# Antibody replacements against a Bacteroidota DNA-binding protein

The target is a DNA-binding protein from Bacteroidota, or possibly one domain of it: MTKETYKATLKHDTGTVTLTVVSLSGKQGAIQQIKTAEGCPECAIADIVQIDKNTIQDEMKAKTIEEAKSLAKGKSLEKQYKAEAIYIIYCNRTKYFYIDTDSLIRLWEQLIGYYENGTYTAEKSQS

The starting antibody Fv, numbered sequentially along each chain, is: VH: QITLKESGPTLVKPTQTLTLTCTFSGFSLNSHRVHVSWIRQPPGKALEWLALIRFKGPPINNPSLKSRLTVTKDTSKNQVVLTMTNMDPVDTATYYCARSGNTYAFDYWGQGTLVTVSS VL: DIQMTQSPSSLSTSVGDRVTITCRASQGIDYGLAWYQQKPGKAPKLLIYEASALQSGVASRFSGSGSGTDFTFTISSLQPEDVATYFCQQDESKPWTFGQGTKLEIK

Structure prediction before any mutation:
């Protein structure tokens, strides 16, 4: 699932309004969210362009450690992440694993391990 | 025990470049559980987070100062260096380095160094 | 950027009194809030993190509560050594931002 950010321009009686919208279901999802939130017809959307595409955080959750490792390994092999570590974090509130490039965690979270260039390192015990 | 200390010039002229060094002991930036930040406080004003330095990955700078800030580290010396270009009197502040350990909050701080920018 | 607004800006009260300071975030920050004490000429000292967790070595008269946008810091019984400026900081969203502080004095 891909998180995409759009910049939309709406025509108003008093001029134009520019909105930033995040969608998990592509451009059509962004259009529907604008229609619902603004109560406007689709034709009021004068322009809508994708300004960002992001698969990190909210879309990189997993129910099992095996899924989380698969996601983190794949991410660690992408060219833009060659200098990064891709951490696997377990959230005790949601009961999901997620991946992140940031290693600091909340009280209800546990750092599981990380991938660098396809190689896994397990985190020992928390100190 | 964990300590951090800021060092560098206390007086700079407008347009000059400031370089500050944070030297720390009792921990090192060889762990994914520890970050070091630069934070400043203008006299009588709120603290402002400037930058974050971590073991892996690039430093993260406050966007409001991004083009002026460069942060580097020397893990063998337990040092983090802040470079800030085009100093202005509004940049007069006490500059701190601080540690985040395991969590996001800053659990250890240096004593701070006052940097005055005046002509 | 997330703006942190503290109230009150200053407070004067008596030893033994209960002190309450509030902090409001301009956007939801979940539990990503810390409270610091800063005495004149000194670096800040962490008291509370994750909205309500007491930092190791900090007296139990200090406490924090809240989530989302509204947070409260409490000193259950003010002591003479608690004279300081107190401020909150959000650490949910970069850039991390601080409140302007509350100056606490004893009558």
């Amino acid at each position: 699932m891909t998180k995409e950010t759009y910049k939309a321009t709406l025509k108003h009686d008093t001029g134009t309004v520019t909105l930033t919208v995040v969608s998990l279901s592509g451009k059509q999802g962004a259009i529907q969210q604008i229609k619902t939130a603004e109560g406007c017809p689709e034709c009021a959307i004068a322009d809508i362009v994708q300004i960002d595409k992001n698969t990190i955080q909210d879309e990189m959750k997993a129910k099992t450690i095996e899924e989380a490792k698969s996601l983190a390994k794949g991410k660690s092999l992408e060219k833009q992440y060659k200098a990064e570590a891709i951490y696997i974090i377990y959230c005790n509130r949601t009961k999901y694993f997620y991946i992140d490039t940031d290693s600091l965690i909340r009280l209800w979270e546990q750092l599981i391990g990380y991938y660098e260039n396809g190689t896994y390192t397990a985190e020992k015990s928390q100190s | 025990q964990i300590t951090l200390k800021e060092s560098g010039p206390t007086l700079v002229k407008p347009t000059q470049t400031l370089t500050l060094t944070c030297t720390f002991s009792g921990f090192s930036l060889n762990s994914h559980r520890v970050h070091v930040s630069w934070i400043r406080q203008p006299p009588g004003k709120a603290l402002e987070w400037l930058a974050l330095i971590r073991f892996k990955g690039p430093p993260i700078n406050n966007p409001s100062l991004k083009s002026r800030l460069t942060v580097t580290k020397d893990t063998s010396k337990n040092q983090v260096v802040l470079t800030m270009t085009n100093m202005d009197p509004v940049d007069t502040a006490t500059y701190y380095c601080a540690r985040s350990g395991n969590t996001y909050a800053f659990d250890y701080w240096g004593q701070g160094t006052l940097v005055t920018v005046s002509s | 950027d997330i703006q942190m607004t503290q109230s009150p800006s200053s407070l004067s009260t008596s030893v033994g009194d209960r002190v309450t300071i509030t902090c409001r975030a301009s956007q939801g920050i979940d539990y990503g809030l810390a409270w610091y004490q800063q005495k004149p000429g000194k670096a800040p000292k962490l008291l509370i993190y994750e909205a309500s967790a007491l930092q190791s070595g900090v007296a139990s008269r200090f406490s924090g509560s809240g989530s989302g946008t509204d947070f409260t810091f409490t000193i259950s019984s003010l002591q003479p050594e608690d004279v300081a400026t107190y401020f909150c900081q959000q650490d949910e969203s970069k850039p991390w931002t601080f409140g302007q502080g509350t100056k606490l004095e004893i009558k």

All structures and effects on binding here are computational judgments drawn from predicted interfaces, and none is measured.

## Trial 1

The replacements are light Tyr31→His and light Asp91→Glu. The tyrosine rests against target Trp108, while the aspartate holds target Arg106 by a salt bridge and a backbone hydrogen bond.

The pair is computed to be unfavorable, so the starting sequence remains the working design. Light His31 keeps the tryptophan contact and hydrogen-bonds to target Arg93, but light Glu91 hardly reaches target Arg106, and some heavy-chain contacts disappear. The longer acid may misplace its charge.

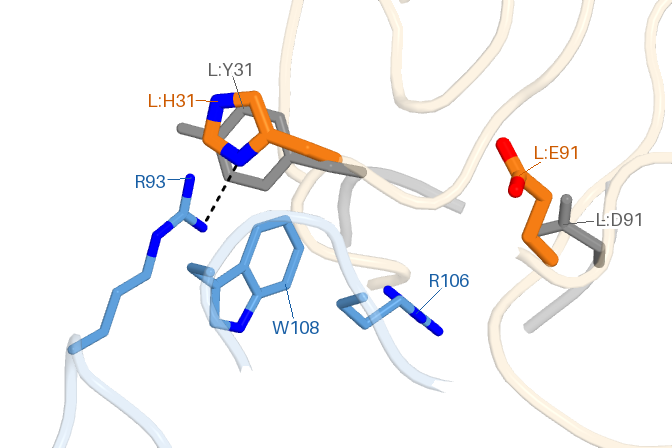
Light Tyr31→His and Asp91→Glu near target Arg93, Arg106 and Trp108, with old side chains gray, new ones orange and target residues blue. Each close-up shows one of several predicted models, with close polar atoms joined by dashes; a bond that most other predictions lack is treated as absent in the text.

## Trial 2

Heavy Arg33→Gly accompanies heavy Asn102→Gln. The arginine forms a salt bridge with target Glu123 and touches target Gln126; the asparagine bonds backbone to backbone with target Ile105.

This is computed to be favorable, and both replacements carry forward. Heavy Gln102 keeps the backbone bond, heavy Gly33 takes over from heavy His32 in bonding to target Ser103, and heavy Arg54 gains a salt bridge to target Asp102. Glycine may let the loop resettle, though neither replacement is tested alone.

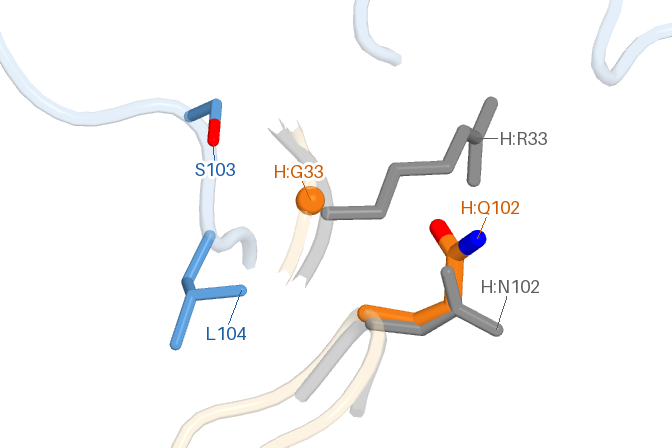
Heavy Arg33→Gly and Asn102→Gln near target Ser103 and Leu104, with the old binder laid onto the new pose.

## Trial 3

Next come heavy His32→Phe and heavy Arg54→Glu. The histidine packs and hydrogen-bonds with target Tyr87 and Tyr114, and the arginine pairs with target Asp102.

The result is computed to be strongly unfavorable. No reliable binding arrangement emerges, but the charge reversal plausibly turns attraction to an acidic patch into repulsion.

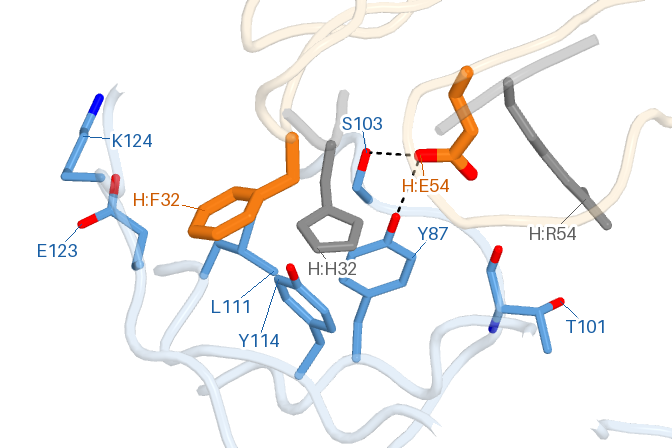
Heavy His32→Phe and Arg54→Glu with target Tyr87, Thr101, Ser103 and Tyr114.

## Trial 4

Light Asp30→Glu and light Asp91→Ala alter the salt-bridge partners of target Arg93 and Arg106, respectively.

Together they are computed to be strongly unfavorable, and the antibody cannot be placed with confidence. Alanine cannot form a salt bridge, so, as in trial 1, losing the hold on target Arg106 is a likely cause.

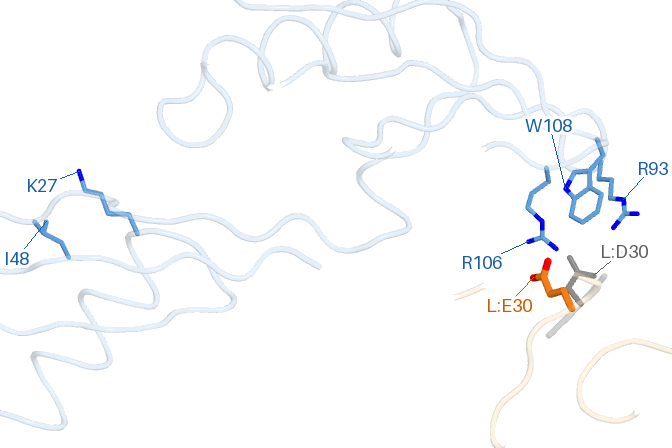
Light Asp30→Glu with target Arg93, Arg106 and Trp108.

## Trial 5

This trial combines heavy His35→Tyr with heavy Gln102→Leu. The histidine hydrogen-bonds to target Asp102 and touches target Leu104; the glutamine makes the backbone bond to target Ile105.

The combination is computed to be strongly unfavorable. The modelled complex is too uncertain to show which replacement is responsible.

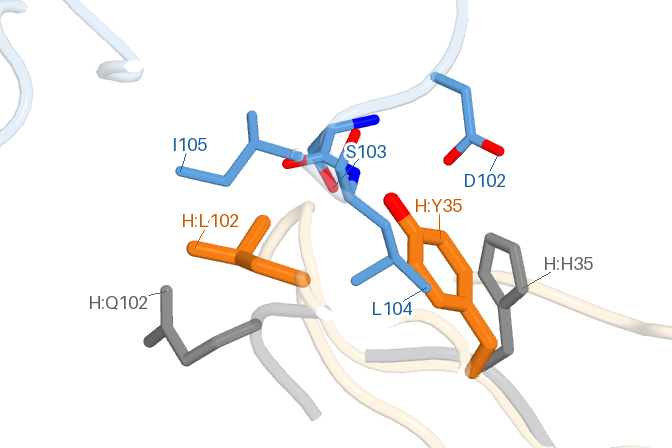
Heavy His35→Tyr and Gln102→Leu, laid onto the earlier pose beside target Asp102 through Ile105.

## Trial 6

Heavy His35→Tyr appears again, now with light Glu92→Tyr. The histidine contacts target Asp102 and Leu104, and the glutamate forms a salt bridge with target Arg106.

This pairing is computed to be favorable and becomes the working design. Heavy Tyr35 keeps the histidine's contacts, packs against target Asp102 and hydrogen-bonds to the backbone of target Ser103. Heavy Arg54 and Gly57 gain bonds to the target backbone, while light Tyr92 only grazes target Arg106. The longer reach of heavy Tyr35 probably helps, which casts suspicion on the leucine in trial 5.

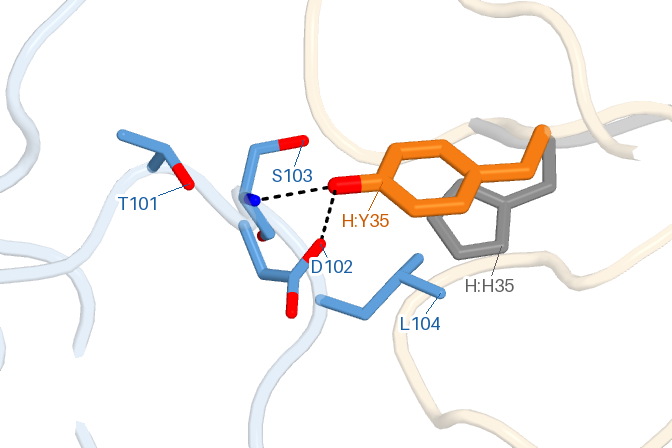
Heavy His35→Tyr beside target Thr101 through Leu104.

## Trial 7

The replacements are light Tyr31→Phe and light Tyr92→Leu. The first tyrosine lies against target Arg93 and Trp108; the second skims target Arg106.

The change is computed to be neutral and is not kept. Both new residues reproduce the old contacts, suggesting that light position 31 needs no hydroxyl and light position 92 contributes little.

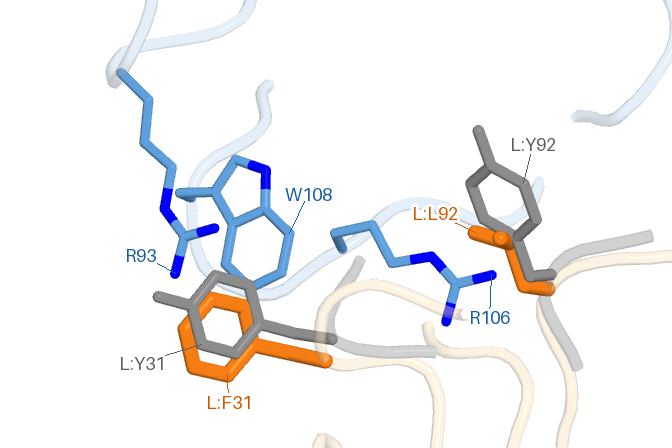
Light Tyr31→Phe and Tyr92→Leu with target Arg93, Arg106 and Trp108.

## Trial 8

Heavy Tyr35→Ala comes with heavy Thr103→Leu. The tyrosine engages target Asp102, Ser103 and Leu104, whereas the threonine scarcely meets target Leu104 and Ile105.

The variant is computed to be unfavorable. Heavy Leu103 gains packing against target Ile105 through Leu107, but heavy Ala35 loses nearly all contact, and heavy Arg54 and Tyr104 release target Asp102. The added packing apparently cannot repay the loss of this network.

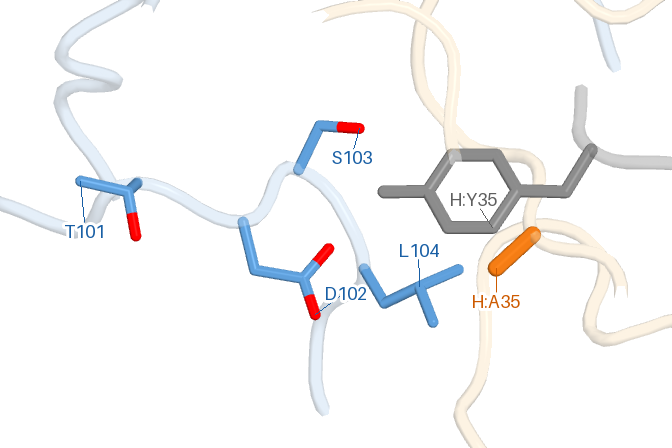
Heavy Tyr35→Ala beside target Thr101 through Leu104.

## Trial 9

Light Gly32→Gln and light Tyr49→Val change a glycine at the edge of target Arg106 and a framework tyrosine lying on target Leu107.

They are computed to be strongly unfavorable. Light Gln32 now packs against that arginine and light Val49 still meets the leucine, so local contacts do not explain the result. Heavy-chain contacts with target Ala83, Leu104 and Ile105 vanish, perhaps reflecting a poorer overall fit.

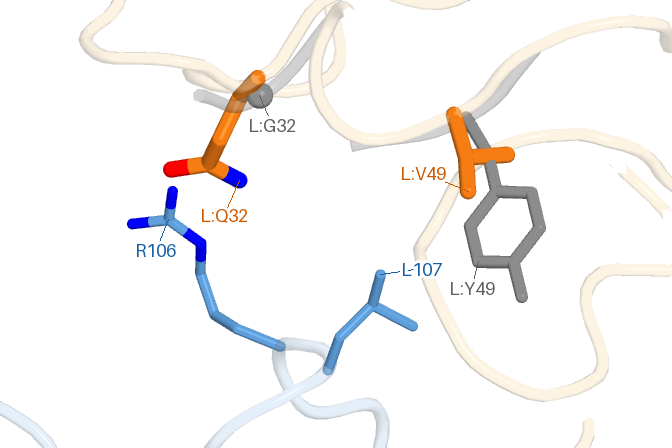
Light Tyr49→Val and Gly32→Gln with target Arg106 and Leu107.

## Trial 10

Light Glu50→Thr and light Asp91→Trp replace acids that both pair with target Arg106; the glutamate also touches target Leu107.

The effect is computed to be strongly unfavorable, with no dependable placement of the antibody. The arginine presumably loses its countercharges, and tryptophan may also crowd it.

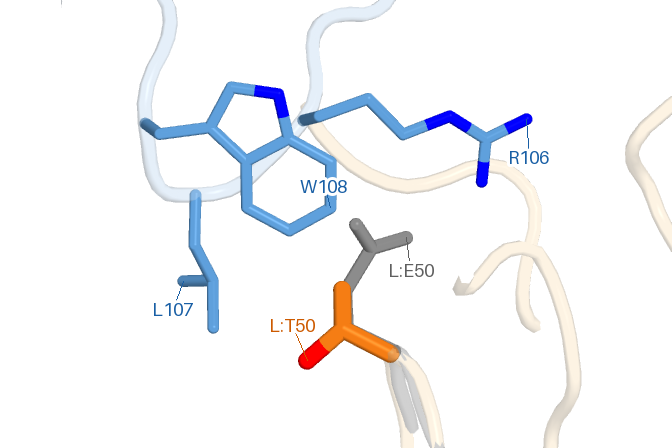
Light Glu50→Thr, laid onto the earlier pose near target Arg106, Leu107 and Trp108.

## Trial 11

Heavy Tyr35→Phe joins light Tyr49→Val. The heavy tyrosine hydrogen-bonds to target Asp102 and Ser103, and the light one covers target Leu107.

This pair is computed to be strongly unfavorable. Heavy Phe35 retains the packing without the hydrogen bonds, light Val49 makes no lasting contact, and heavy Gln102 loses its backbone bond. The missing hydroxyl may matter, but the valine, shared with trial 9, is also suspect.

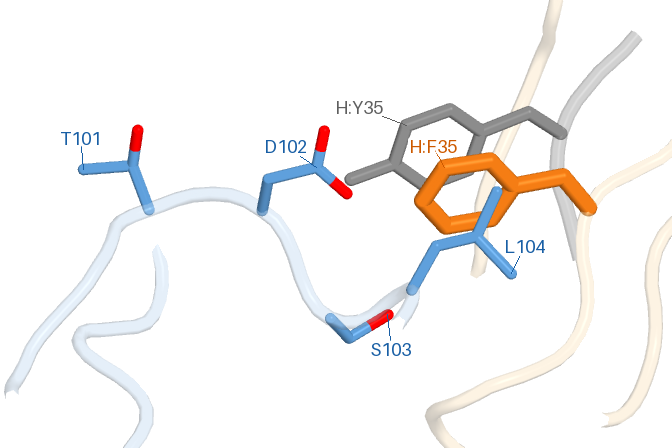
Heavy Tyr35→Phe beside target Thr101 through Leu104.

## Trial 12

Here the replacements are heavy Tyr104→Phe and light Glu50→Asp. The tyrosine lies along the target loop, hydrogen-bonding to its Asp102 and the backbone of its Leu104. The glutamate pairs with target Arg106.

Though chemically conservative, the change is computed to be strongly unfavorable. The antibody shifts, heavy Phe104 lacks the hydrogen bonds, and light Asp50 loses the salt bridge. The hydroxyl, the acid's reach or both seem to hold the antibody in position.

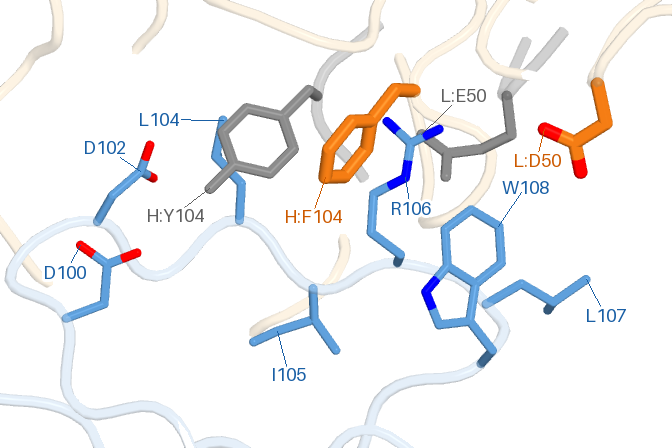
Heavy Tyr104→Phe and light Glu50→Asp with target Asp102, Leu104, Arg106 and Trp108.

## Trial 13

Light Tyr49→Phe and light Tyr92→Asp alter the ring on target Leu107 and the marginal neighbor of target Arg106.

The outcome is computed to be neutral, leaving the working design unchanged. Light Phe49 preserves the packing, and light Asp92 stays peripheral. Set against the valine trials, this suggests that the ring is what counts at light position 49.

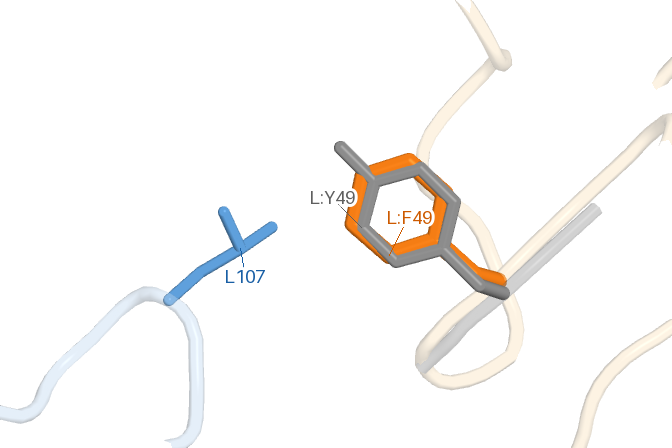
Light Tyr49→Phe beside target Leu107.

## Trial 14

Heavy Gln102→Tyr is paired with light Glu50→Lys. The glutamine bonds through its backbone to target Ile105, and the glutamate contacts target Arg106 and Leu107.

The variant is computed to be strongly unfavorable and yields no trustworthy complex. Lysine probably repels the arginine, although the bulky tyrosine could contribute.

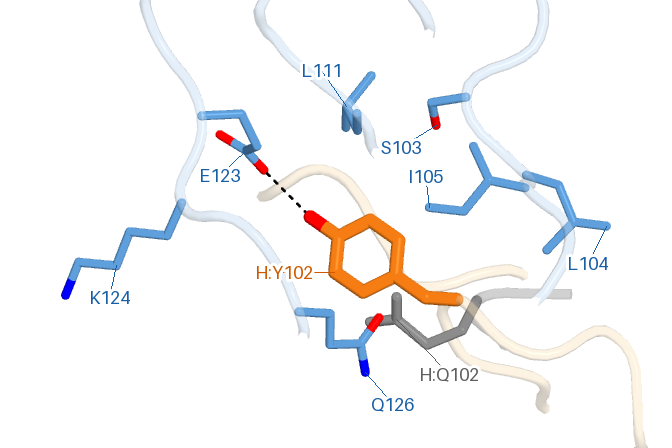
Heavy Gln102→Tyr with target Ile105, Leu111 and Glu123.

## Trial 15

Heavy Tyr35→Glu and heavy Gly57→Phe change the tyrosine at target Asp102 and a glycine that bonds backbone to backbone with target Ala83.

These are computed to be strongly unfavorable, and the binding geometry is unresolved. Glutamate would face another acid, while phenylalanine may not fit where glycine does.

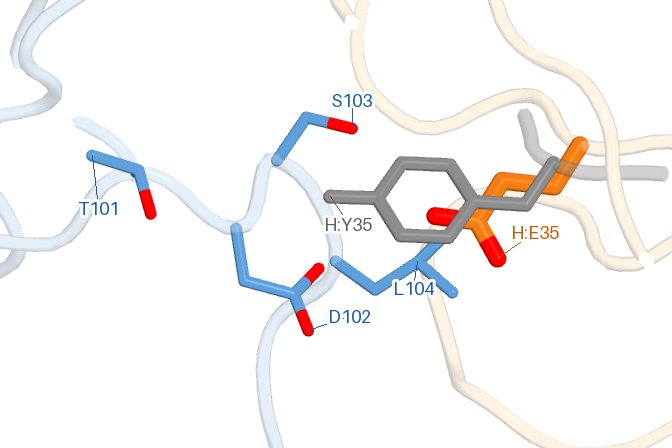
Heavy Tyr35→Glu beside target Thr101 through Leu104.

## Trial 16

Heavy His32→Ile comes with heavy Gly33→Arg, which restores the starting residue. The histidine packs and hydrogen-bonds with target Tyr87 and Tyr114; the glycine's backbone bonds to target Ser103.

The pair is computed to be favorable and is kept. Heavy Ile32 nestles against target Tyr87, Leu111 and Tyr114 and takes over the bond to target Ser103. Heavy Arg33 pairs with target Glu123 and bonds to the backbone of target Lys124, though a few contacts elsewhere lapse. Isoleucine plausibly suits this hydrophobic patch. Since arginine both leaves and returns in favorable trials, its own contribution is unclear.

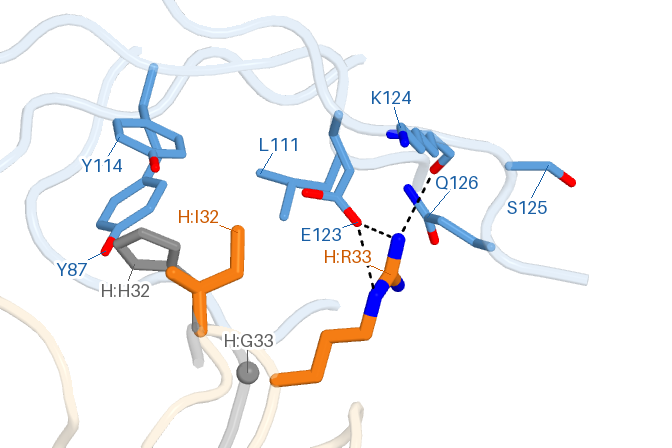
Heavy His32→Ile and Gly33→Arg with target Tyr87, Leu111, Tyr114, Glu123 and Lys124.

## What the predictions favor

The best design comes from trial 16: VH: QITLKESGPTLVKPTQTLTLTCTFSGFSLNSIRVYVSWIRQPPGKALEWLALIRFKGPPINNPSLKSRLTVTKDTSKNQVVLTMTNMDPVDTATYYCARSGQTYAFDYWGQGTLVTVSS VL: DIQMTQSPSSLSTSVGDRVTITCRASQGIDYGLAWYQQKPGKAPKLLIYEASALQSGVASRFSGSGSGTDFTFTISSLQPEDVATYFCQQDYSKPWTFGQGTKLEIK

It carries heavy His32→Ile, His35→Tyr and Asn102→Gln with light Glu92→Tyr. Its interface is confidently predicted and computed to be far more favorable than the starting one.

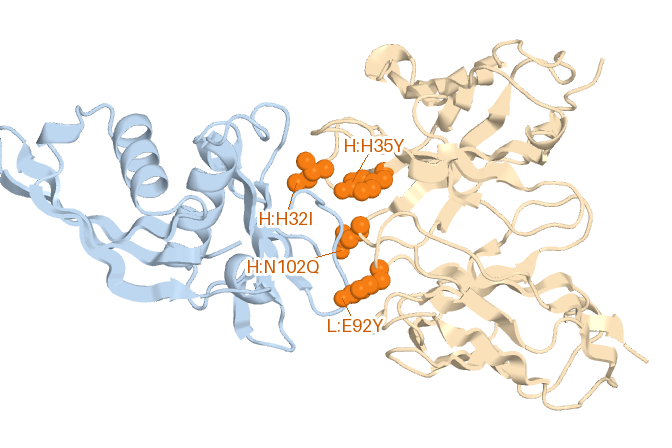
The final complex, with the target pale blue, the binder pale orange and side chains that differ from the start as orange spheres.

The predictions favor a close fit around the target loop from Asp102 to Trp108, although paired replacements leave individual roles inferred. At one end, heavy Tyr35 and Tyr104 supply rings that can hydrogen-bond, while heavy Arg54 and light Lys94 offer positive charge to target Asp102. At the other, target Arg106 appears to want acids of particular lengths, light Glu50 and Asp91. Tyrosine or phenylalanine serves at light positions 31 and 49, against target Trp108 and Leu107.

Beyond that loop, the favored design puts hydrophobic heavy Ile32 on the target's strands, with heavy Arg33, heavy Lys56 and light Asp30 meeting opposite charges. Light position 92 tolerates varied side chains. The predictions argue against reversing the central charges, resizing the acids at target Arg106 or removing the hydroxyls of heavy Tyr35 and Tyr104. More tentatively, they discourage valine at light 49, leucine or tyrosine at heavy 102, and enlarging light Gly32 or heavy Gly57.